The target is a DNA-binding helix-turn-helix domain-containing protein from Nitrospirota, and the sequence used here may be just one domain of it.

Target sequence: MEKEKSKLMNALEAFEKDFIISTMQTQGWSRKKTALDLGIPISTLKYKMKKLGIYESVPKRRTVKPKVL

The binder is a minibinder of 94 residues, starting from this sequence: SEEDEEEVQKEIARITRKLYRKGLEILKSAEPGKSLKAVEEAFQRLIREIEEEDVENEKAKKVKRAKIRALKRGFKRFVKVLREELEEEEKEKE

The two are predicted to dock like this:
């Protein structure tokens, strides 16, 4: 894989990163469930997460109360 | 039941996989010289196709909505970069 990263390649990686993060969030940050959702092996997901700089983080709040007002 | 939950997860996975694969396919096919309009039209067609699919389970509906939002955000960023590069190429020809 040649390393000439264009701005378009960066934007494509940002798209993939955002989509993987969104899927992780909906699956409670379970790598197994996320890989199943994406249709890729868990080892591939781990590789993509490292490559894209996705680190597992605990959501600040798991349950958000409805807004007041 | 366990079977009902598994059916919901399969539906979520099917929607997620379609958006992931087709979204990437559209973006990867956006090479130099490809019409920006064609890329935008392909994206809008994908969104419309997914929004028209029936999804009965409320959890799956929420996940579908979240995935569509993520897809739209990433696509918008990509299109902005593509537009900027096409404009840069036009300047270099002068």
């Amino acid at each position: 894989m040649e390393k000439e990263k264009s701005k378009l390649m960066n934007a494509l990686e940002a798209f993939e990163k955002d989509f993987i993060i969104s899927t992780m969030q909906t699956q409670g940050w379970s790598r197994k469930k996320t890989a199943l959702d994406l249709g890729i092996p868990i080892s591939t997901l781990k590789y993509k997460m490292k490559k894209l700089g996705i680190y597992e983080s605990v959501p600040k709040r798991r349950t958000v109360k409805p807004k007041v007002l | 039941s366990e079977e009902d939950e598994e059916e919901v997860q399969k539906e979520i996975a099917r929607i997620t996989r379609k958006l992931y694969r087709k979204g990437l396919e559209i973006l990867k096919s956006a090479e130099p010289g490809k019409s920006l309009k064609a890329v935008e039209e392909a994206f809008q067609r994908l969104i419309r196709e997914i929004e028209e699919e029936d999804v009965e389970n409320e959890k799956a509906k929420k996940v579908k909505r979240a995935k569509i939002r993520a897809l739209k955000r990433g696509f918008k960023r990509f299109v902005k970069v593509l537009r900027e590069e096409l404009e840069e190429e036009e300047k270099e020809k002068e």

The site is mostly helical. It runs from the target's Leu8 and Leu12, past Phe15 and Phe19, to the polar Ser22, Thr23 and Thr26, with Leu36 through Gly39 alongside. The binder meets it with its first and third helices. All structures and outcomes here are computed, with each verdict coming from a model's score for the interface and none from an experiment. Each round mutates the incumbent, the best design so far, and is judged against it.

Round 1 combines Leu27Tyr, Arg73Ser and Phe78Trp, and is predicted to diminish binding sharply. In the starting design, the binder's Leu27 rests on the target's Leu12 and Phe15, and its Phe78 on the target's Leu8, Ala11 and Leu12. Position 73 has no steady partner. The variant cannot be placed with confidence, so its contacts are unknown. Larger rings may crowd this hydrophobic patch, but no single mutation can be blamed.

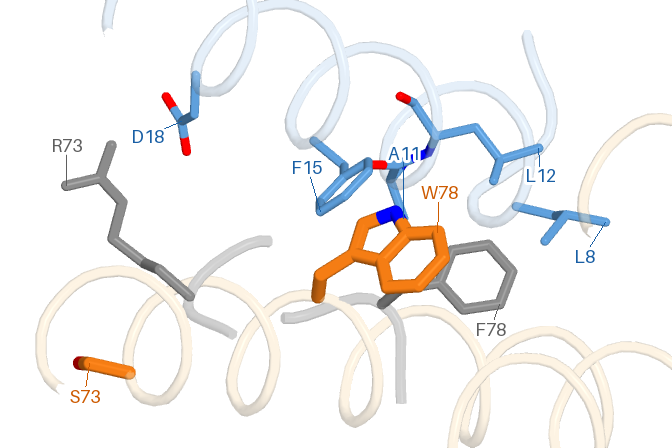
Phe78Trp and Arg73Ser near the target's Leu8, Ala11, Leu12, Phe15 and Asp18, with old side chains gray, new ones orange and target residues blue. The close-ups each come from a single predicted structure, whose polar contacts are dashed; the text follows the consensus of the predictions, so the two can differ.

Round 2, Arg73Gly with Arg77Phe, is also far inferior by the score. The binder's Arg77 lay against the target's Ala14, and again the model finds no reliable arrangement for the variant. Glycine tends to weaken a helix and a rigid ring may be a poor substitute for flexible arginine, though both explanations are conjecture. The starting design remains the incumbent.

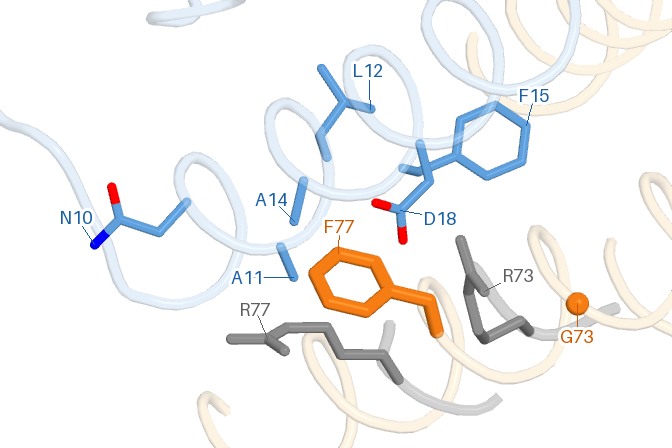
Arg77Phe and Arg73Gly near the target's Ala11, Ala14, Phe15 and Asp18, with the variant laid onto the earlier design's pose.

Round 3 makes one mutation in the first helix, Glu31Phe, which is predicted to boost binding. The glutamate had no consistent contact, whereas the ring lies against the target's Leu8, Met9 and Leu12. These nonpolar side chains offer little to a carboxylate, and covering them with phenylalanine probably explains the gain. Farther away, the binder's Arg17 adds a backbone-to-backbone hydrogen bond with the target's Asp37. Phe31 is carried forward.

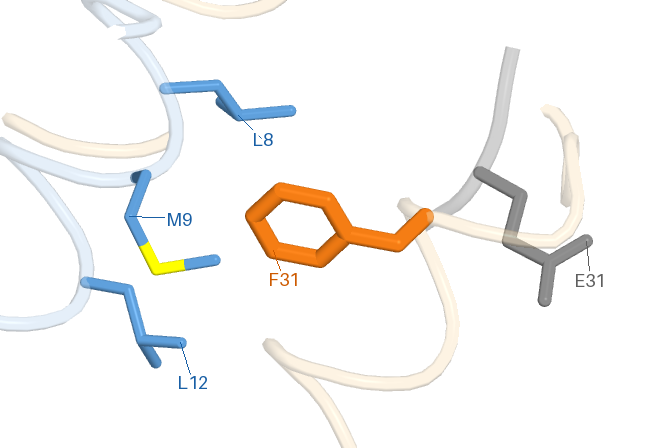
Glu31Phe with the target's Leu8, Met9 and Leu12.

In round 4, Ile12Val and Arg17Lys leave the score essentially unchanged. Either side chain at binder position 12 only grazes the target's Asp37. Lysine at 17 loses arginine's hydrogen bond to the backbone of the target's Leu36, but keeps the backbone bond to Asp37 and the packing against Leu38 and Gly39. The lost bond thus appears dispensable. Neither mutation is kept.

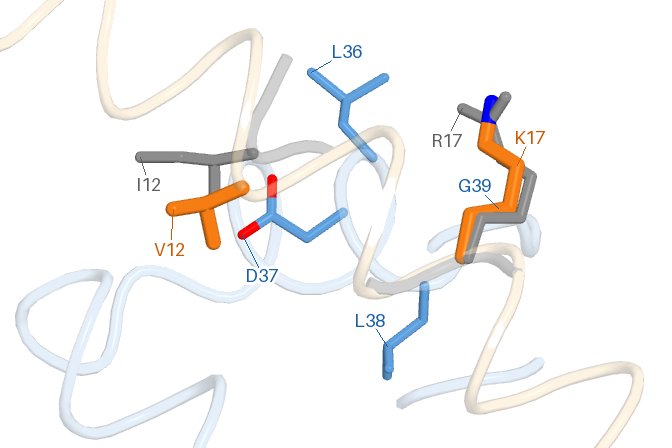
Arg17Lys and Ile12Val beside the target's Leu36, Asp37, Leu38 and Gly39.

Round 5 brings Ala66His, Lys67Leu and Leu82Phe to the third helix, and together they are predicted to stabilize the complex. Alanine made no steady contact, but histidine packs against the target's Ser22 and Thr26 and hydrogen-bonds to Gln25 and the Ser22 backbone. Leucine at 67 trades lysine's hydrogen bond with the target's Thr23 for packing on Phe19 and Ser22. Position 82 touches the target's Leu8 as before. The binder's Thr16, Val63 and Arg73 also gain contacts, with the target's Thr23, Thr26 and Ser22 respectively. This round cannot divide the credit, and all three mutations join the incumbent.

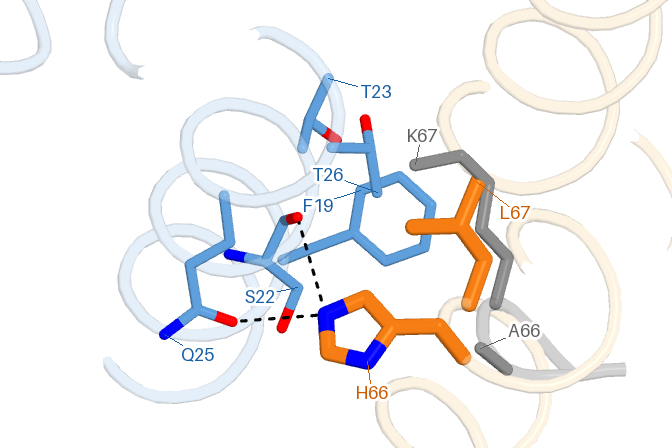
Lys67Leu and Ala66His with the target's Phe19, Ser22, Thr23, Gln25 and Thr26.

With Phe31Leu and Leu67Ile, round 6 is expected to be a much weaker binder. Phenylalanine at 31 spanned the target's Lys5, Leu8, Met9 and Leu12, while leucine reaches only Leu8. Isoleucine at 67 gives up the target's Ser22 and scarcely brushes Phe19, and neighboring contacts rearrange. Both replacements are hydrophobic, which suggests that reach and shape matter too: isoleucine branches closer to the backbone than leucine does. The pair is discarded.

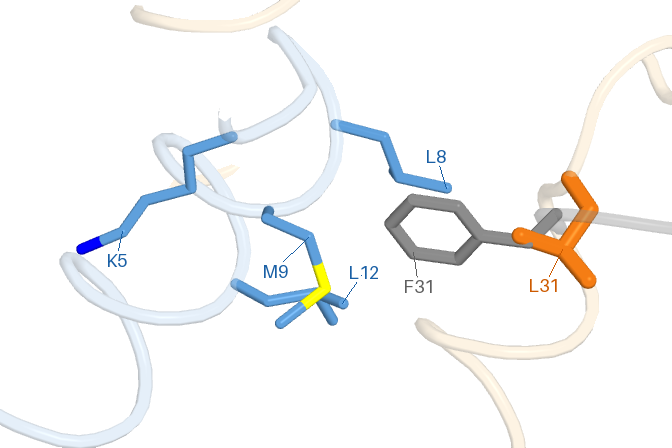
Phe31Leu with the target's Lys5, Leu8, Met9 and Leu12.

Round 7 pairs Gln9Glu with Leu71Gln and is superior by the score. Leucine at 71 touched the target's Phe15, and glutamine lies against both Phe15 and Phe19, a reminder that a polar side chain can pack through its carbon atoms. The binder's Thr16 also regains the target's Phe19, although its Arg73 lets go of Ser22. At binder position 9, a hydrogen bond to the target's Gln27 gives way to a negative charge near Asp37, which would normally be unfavorable. The contacts therefore explain the result only in part. Both mutations are carried forward.

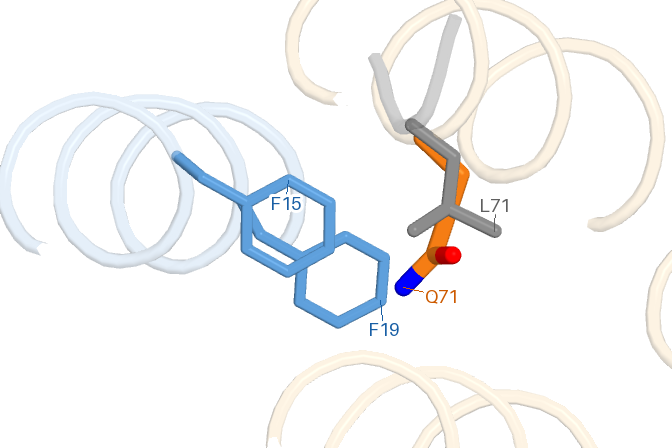
Leu71Gln with the target's Phe15 and Phe19.

Round 8 tests Leu19Phe in the binder, and is predicted to diminish binding. Old and new side chains both lean on the target's own Phe19, so the ring finds no additional partner. Meanwhile the incumbent's salt bridge from Arg73 to the target's Asp18 disappears. The extra bulk may shift how the helices sit, and leucine stays.

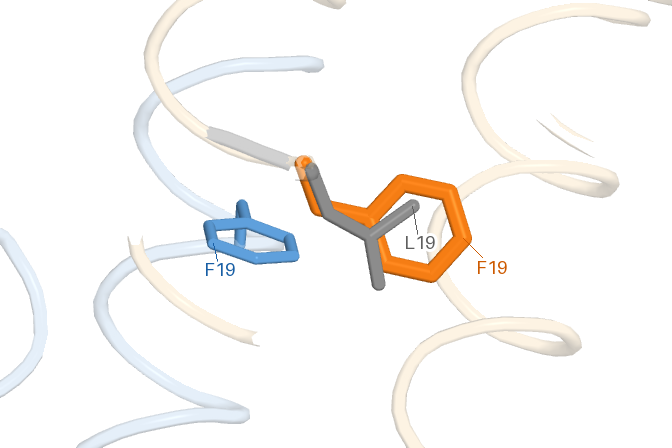
The binder's Leu19Phe beside the target's Phe19.

His66Glu and Gln71Ala, in round 9, are predicted to destabilize the complex severely. Glutamate loses histidine's hydrogen bonds to the target's Ser22 and Gln25 and hardly reaches Thr26. Alanine keeps the target's Phe19 but loses Phe15. The binder's Phe31 also slips off the target's Met9 and Leu12, and new contacts from binder positions 73 and 81 apparently fail to compensate. Either mutation could be responsible, and neither is kept.

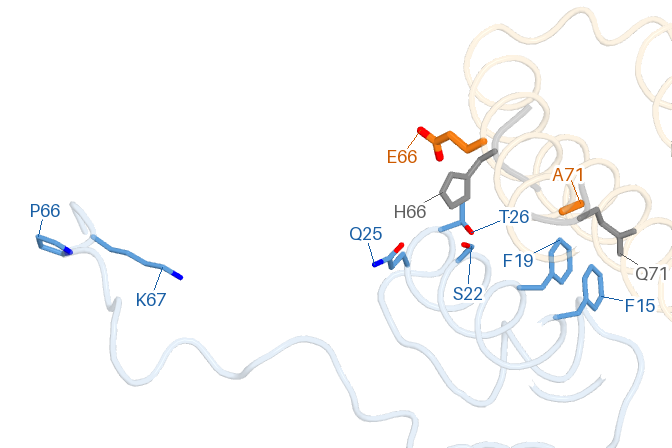
His66Glu and Gln71Ala with the target's Phe15, Phe19, Ser22, Gln25 and Thr26.

Round 10 introduces Leu19Arg, Lys62Arg and Leu67Phe, giving what is expected to be a far weaker binder. Both leucines packed against the target's Phe19, while the binder's Lys62 had no regular partner. No trustworthy model of this complex emerges. A charge and a bulky ring may be hard to accommodate around Phe19, but that is an inference from the incumbent, which stands.

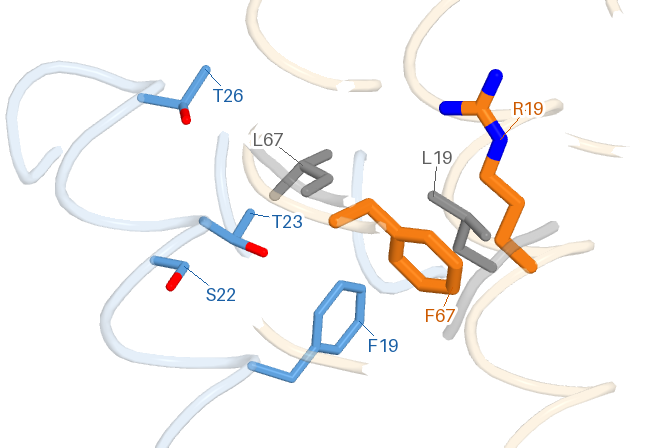
Leu67Phe and Leu19Arg near the target's Phe19, Ser22, Thr23 and Thr26.

Round 11, Lys62Asn alone, makes no appreciable difference to predicted binding. Neither side chain holds a steady contact with the target. This third-helix position seems to tolerate change, which points suspicion for round 10 toward the two leucine replacements. Lys62 is retained.

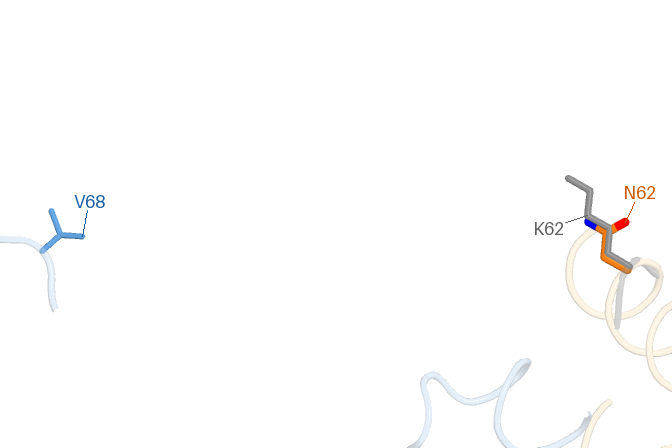
Lys62Asn with the target's Val68.

The charge reversal Glu88Arg in round 12 scores about level with the incumbent. Glutamate only skimmed the target's Lys7, and arginine has no lasting contact. The binder's Glu85 loses its hydrogen bond to the backbone of the target's Leu8 at no evident cost, so this end of the third helix probably contributes little. The mutation is not adopted.

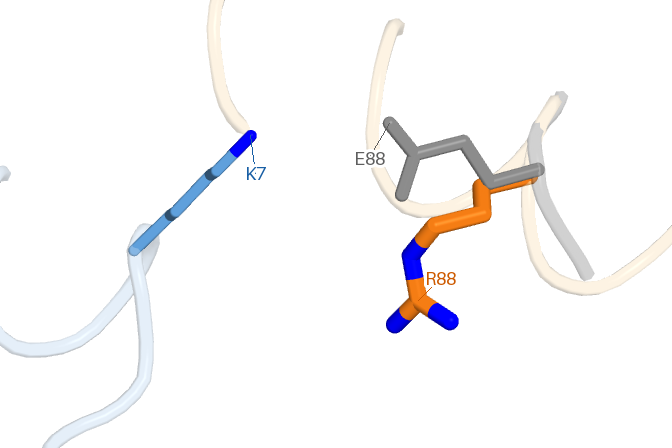
Glu88Arg with the target's Lys7.

Round 13 makes Ile12Tyr, which is inferior by the score. Isoleucine sat just within reach of the target's Gln27 and Asp37. Tyrosine packs on the target's Thr26 and Asp37 and hydrogen-bonds to Thr26, but the binder's Thr16, Val63 and His66 lose their packing on the target's Thr23, Thr26 and Ser22 respectively. Since the smaller valine was tolerated in round 4, the ring plausibly displaces its neighbors. A mutation's new contacts must be weighed against those lost around it, and Ile12 stays.

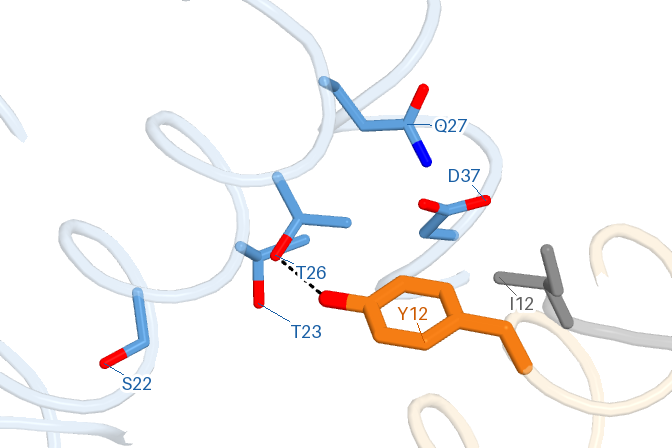
Ile12Tyr among the target's Ser22, Thr23, Thr26, Gln27 and Asp37.

In round 14, Phe31Ala and Phe75Ile are predicted to destabilize the complex. Alanine abandons the target's Leu8, Met9 and Leu12, whereas position 75 is only marginally in touch with the target's Phe15 before or after. The binder's Gln71 also leaves the target's Phe19. Given round 3, losing the ring at 31 is the likelier cause, though Phe75Ile is not tested alone. The incumbent is unchanged.

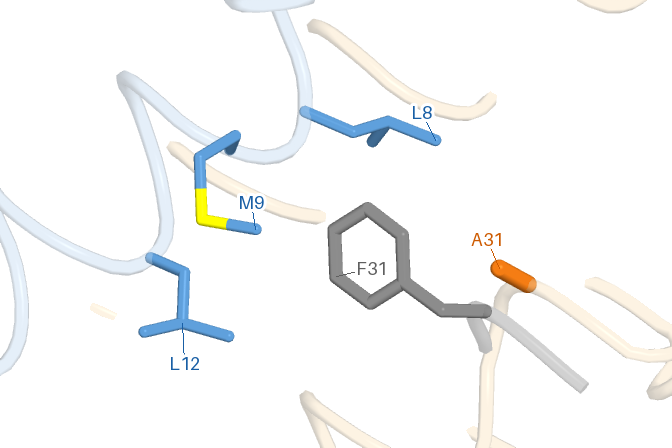
Phe31Ala with the target's Leu8, Met9 and Leu12.

Round 15 restores a starting residue with Leu67Lys, and is predicted to diminish binding greatly. Lysine recovers its hydrogen bond to the target's Thr23 but gives up leucine's packing on Phe19 and Ser22, and the binder's Thr16 comes off Thr23. A distant new salt bridge, from the binder's Glu88 to the target's Lys7, does not offset this. As a lone mutation, it shows that the model strongly prefers leucine to lysine here, presumably for its nonpolar fit. Leu67 remains.

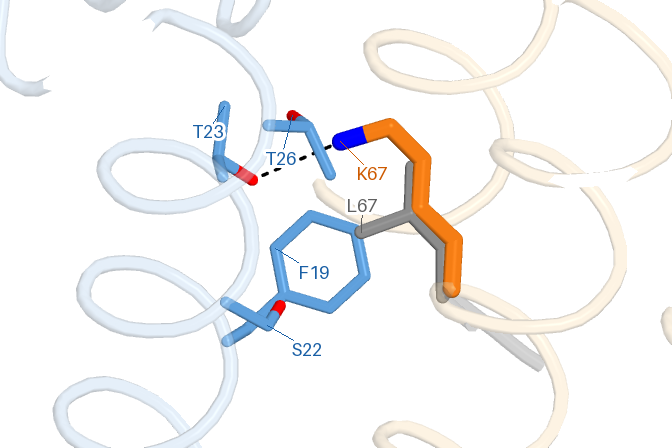
Leu67Lys with the target's Phe19, Ser22, Thr23 and Thr26.

Gly23Phe, Val63Thr and Arg73His make round 16 markedly inferior by the score. The new ring at 23 packs on the target's Phe15, which glycine barely approached, but the binder's Leu24 loses that same partner. Threonine keeps valine's contact with the target's Thr26. Histidine at 73 drops the salt bridge to the target's Asp18, and the binder's His66 no longer bonds to Gln25. Crowding and the lost charge pair are both possible causes, and all three mutations are set aside.

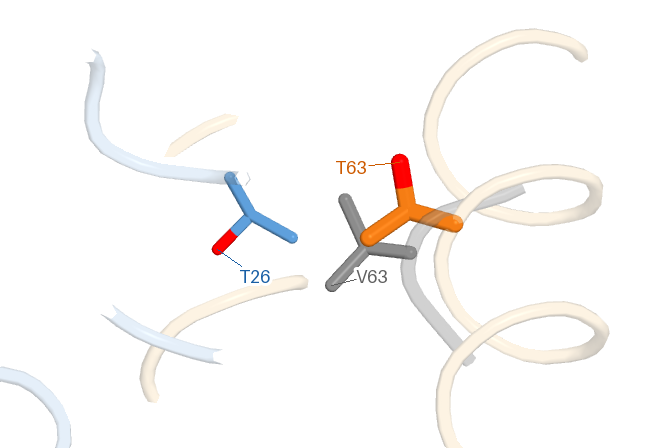
Val63Thr with the target's Thr26.

The best design overall comes from round 7 and carries Gln9Glu, Glu31Phe, Ala66His, Lys67Leu, Leu71Gln and Leu82Phe. It is expected to be a far stronger binder than the starting design, and its interface is modelled with confidence.

Final sequence: SEEDEEEVEKEIARITRKLYRKGLEILKSAFPGKSLKAVEEAFQRLIREIEEEDVENEKAKKVKRHLIRAQKRGFKRFVKVFREELEEEEKEKE

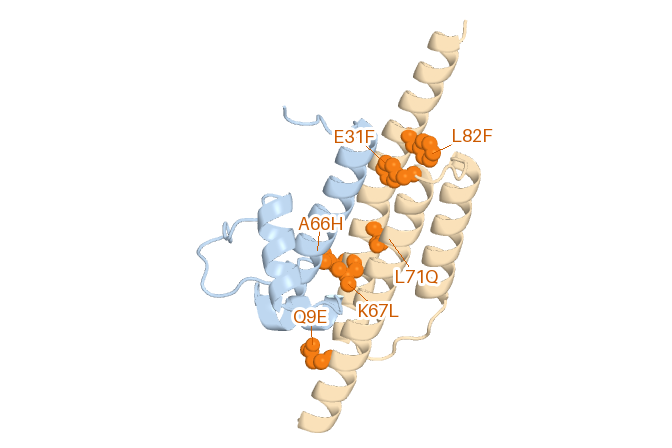
The whole final complex, with the target pale blue, the binder pale orange and side chains that differ from the start as orange spheres.

The predictions favor a binder that covers the target's hydrophobic stripe with closely fitting side chains. The clearest evidence is for phenylalanine at binder position 31, over the target's Leu8, Met9 and Leu12, and leucine at 67, against the target's Phe19 and Ser22. The binder's Leu19, Tyr20, Leu24, Leu27 and Phe78 fill out this surface, with Gln71 across the target's Phe15 and Phe19.

At the polar margins, the favored design has His66 hydrogen-bonding to the target's Ser22 and Gln25, Arg73 paired with the target's Asp18, and a long basic residue at 17 beside the target's Leu38 and Gly39. Support for these choices, as for Gln71, comes from combined mutations and is less certain. Binder positions 62 and 88 look permissive.

The predictions argue against shrinking position 31, putting lysine at 67, or placing aromatic rings at binder positions 12 and 19. They favor keeping the existing packing intact over adding a hydrogen bond at its expense.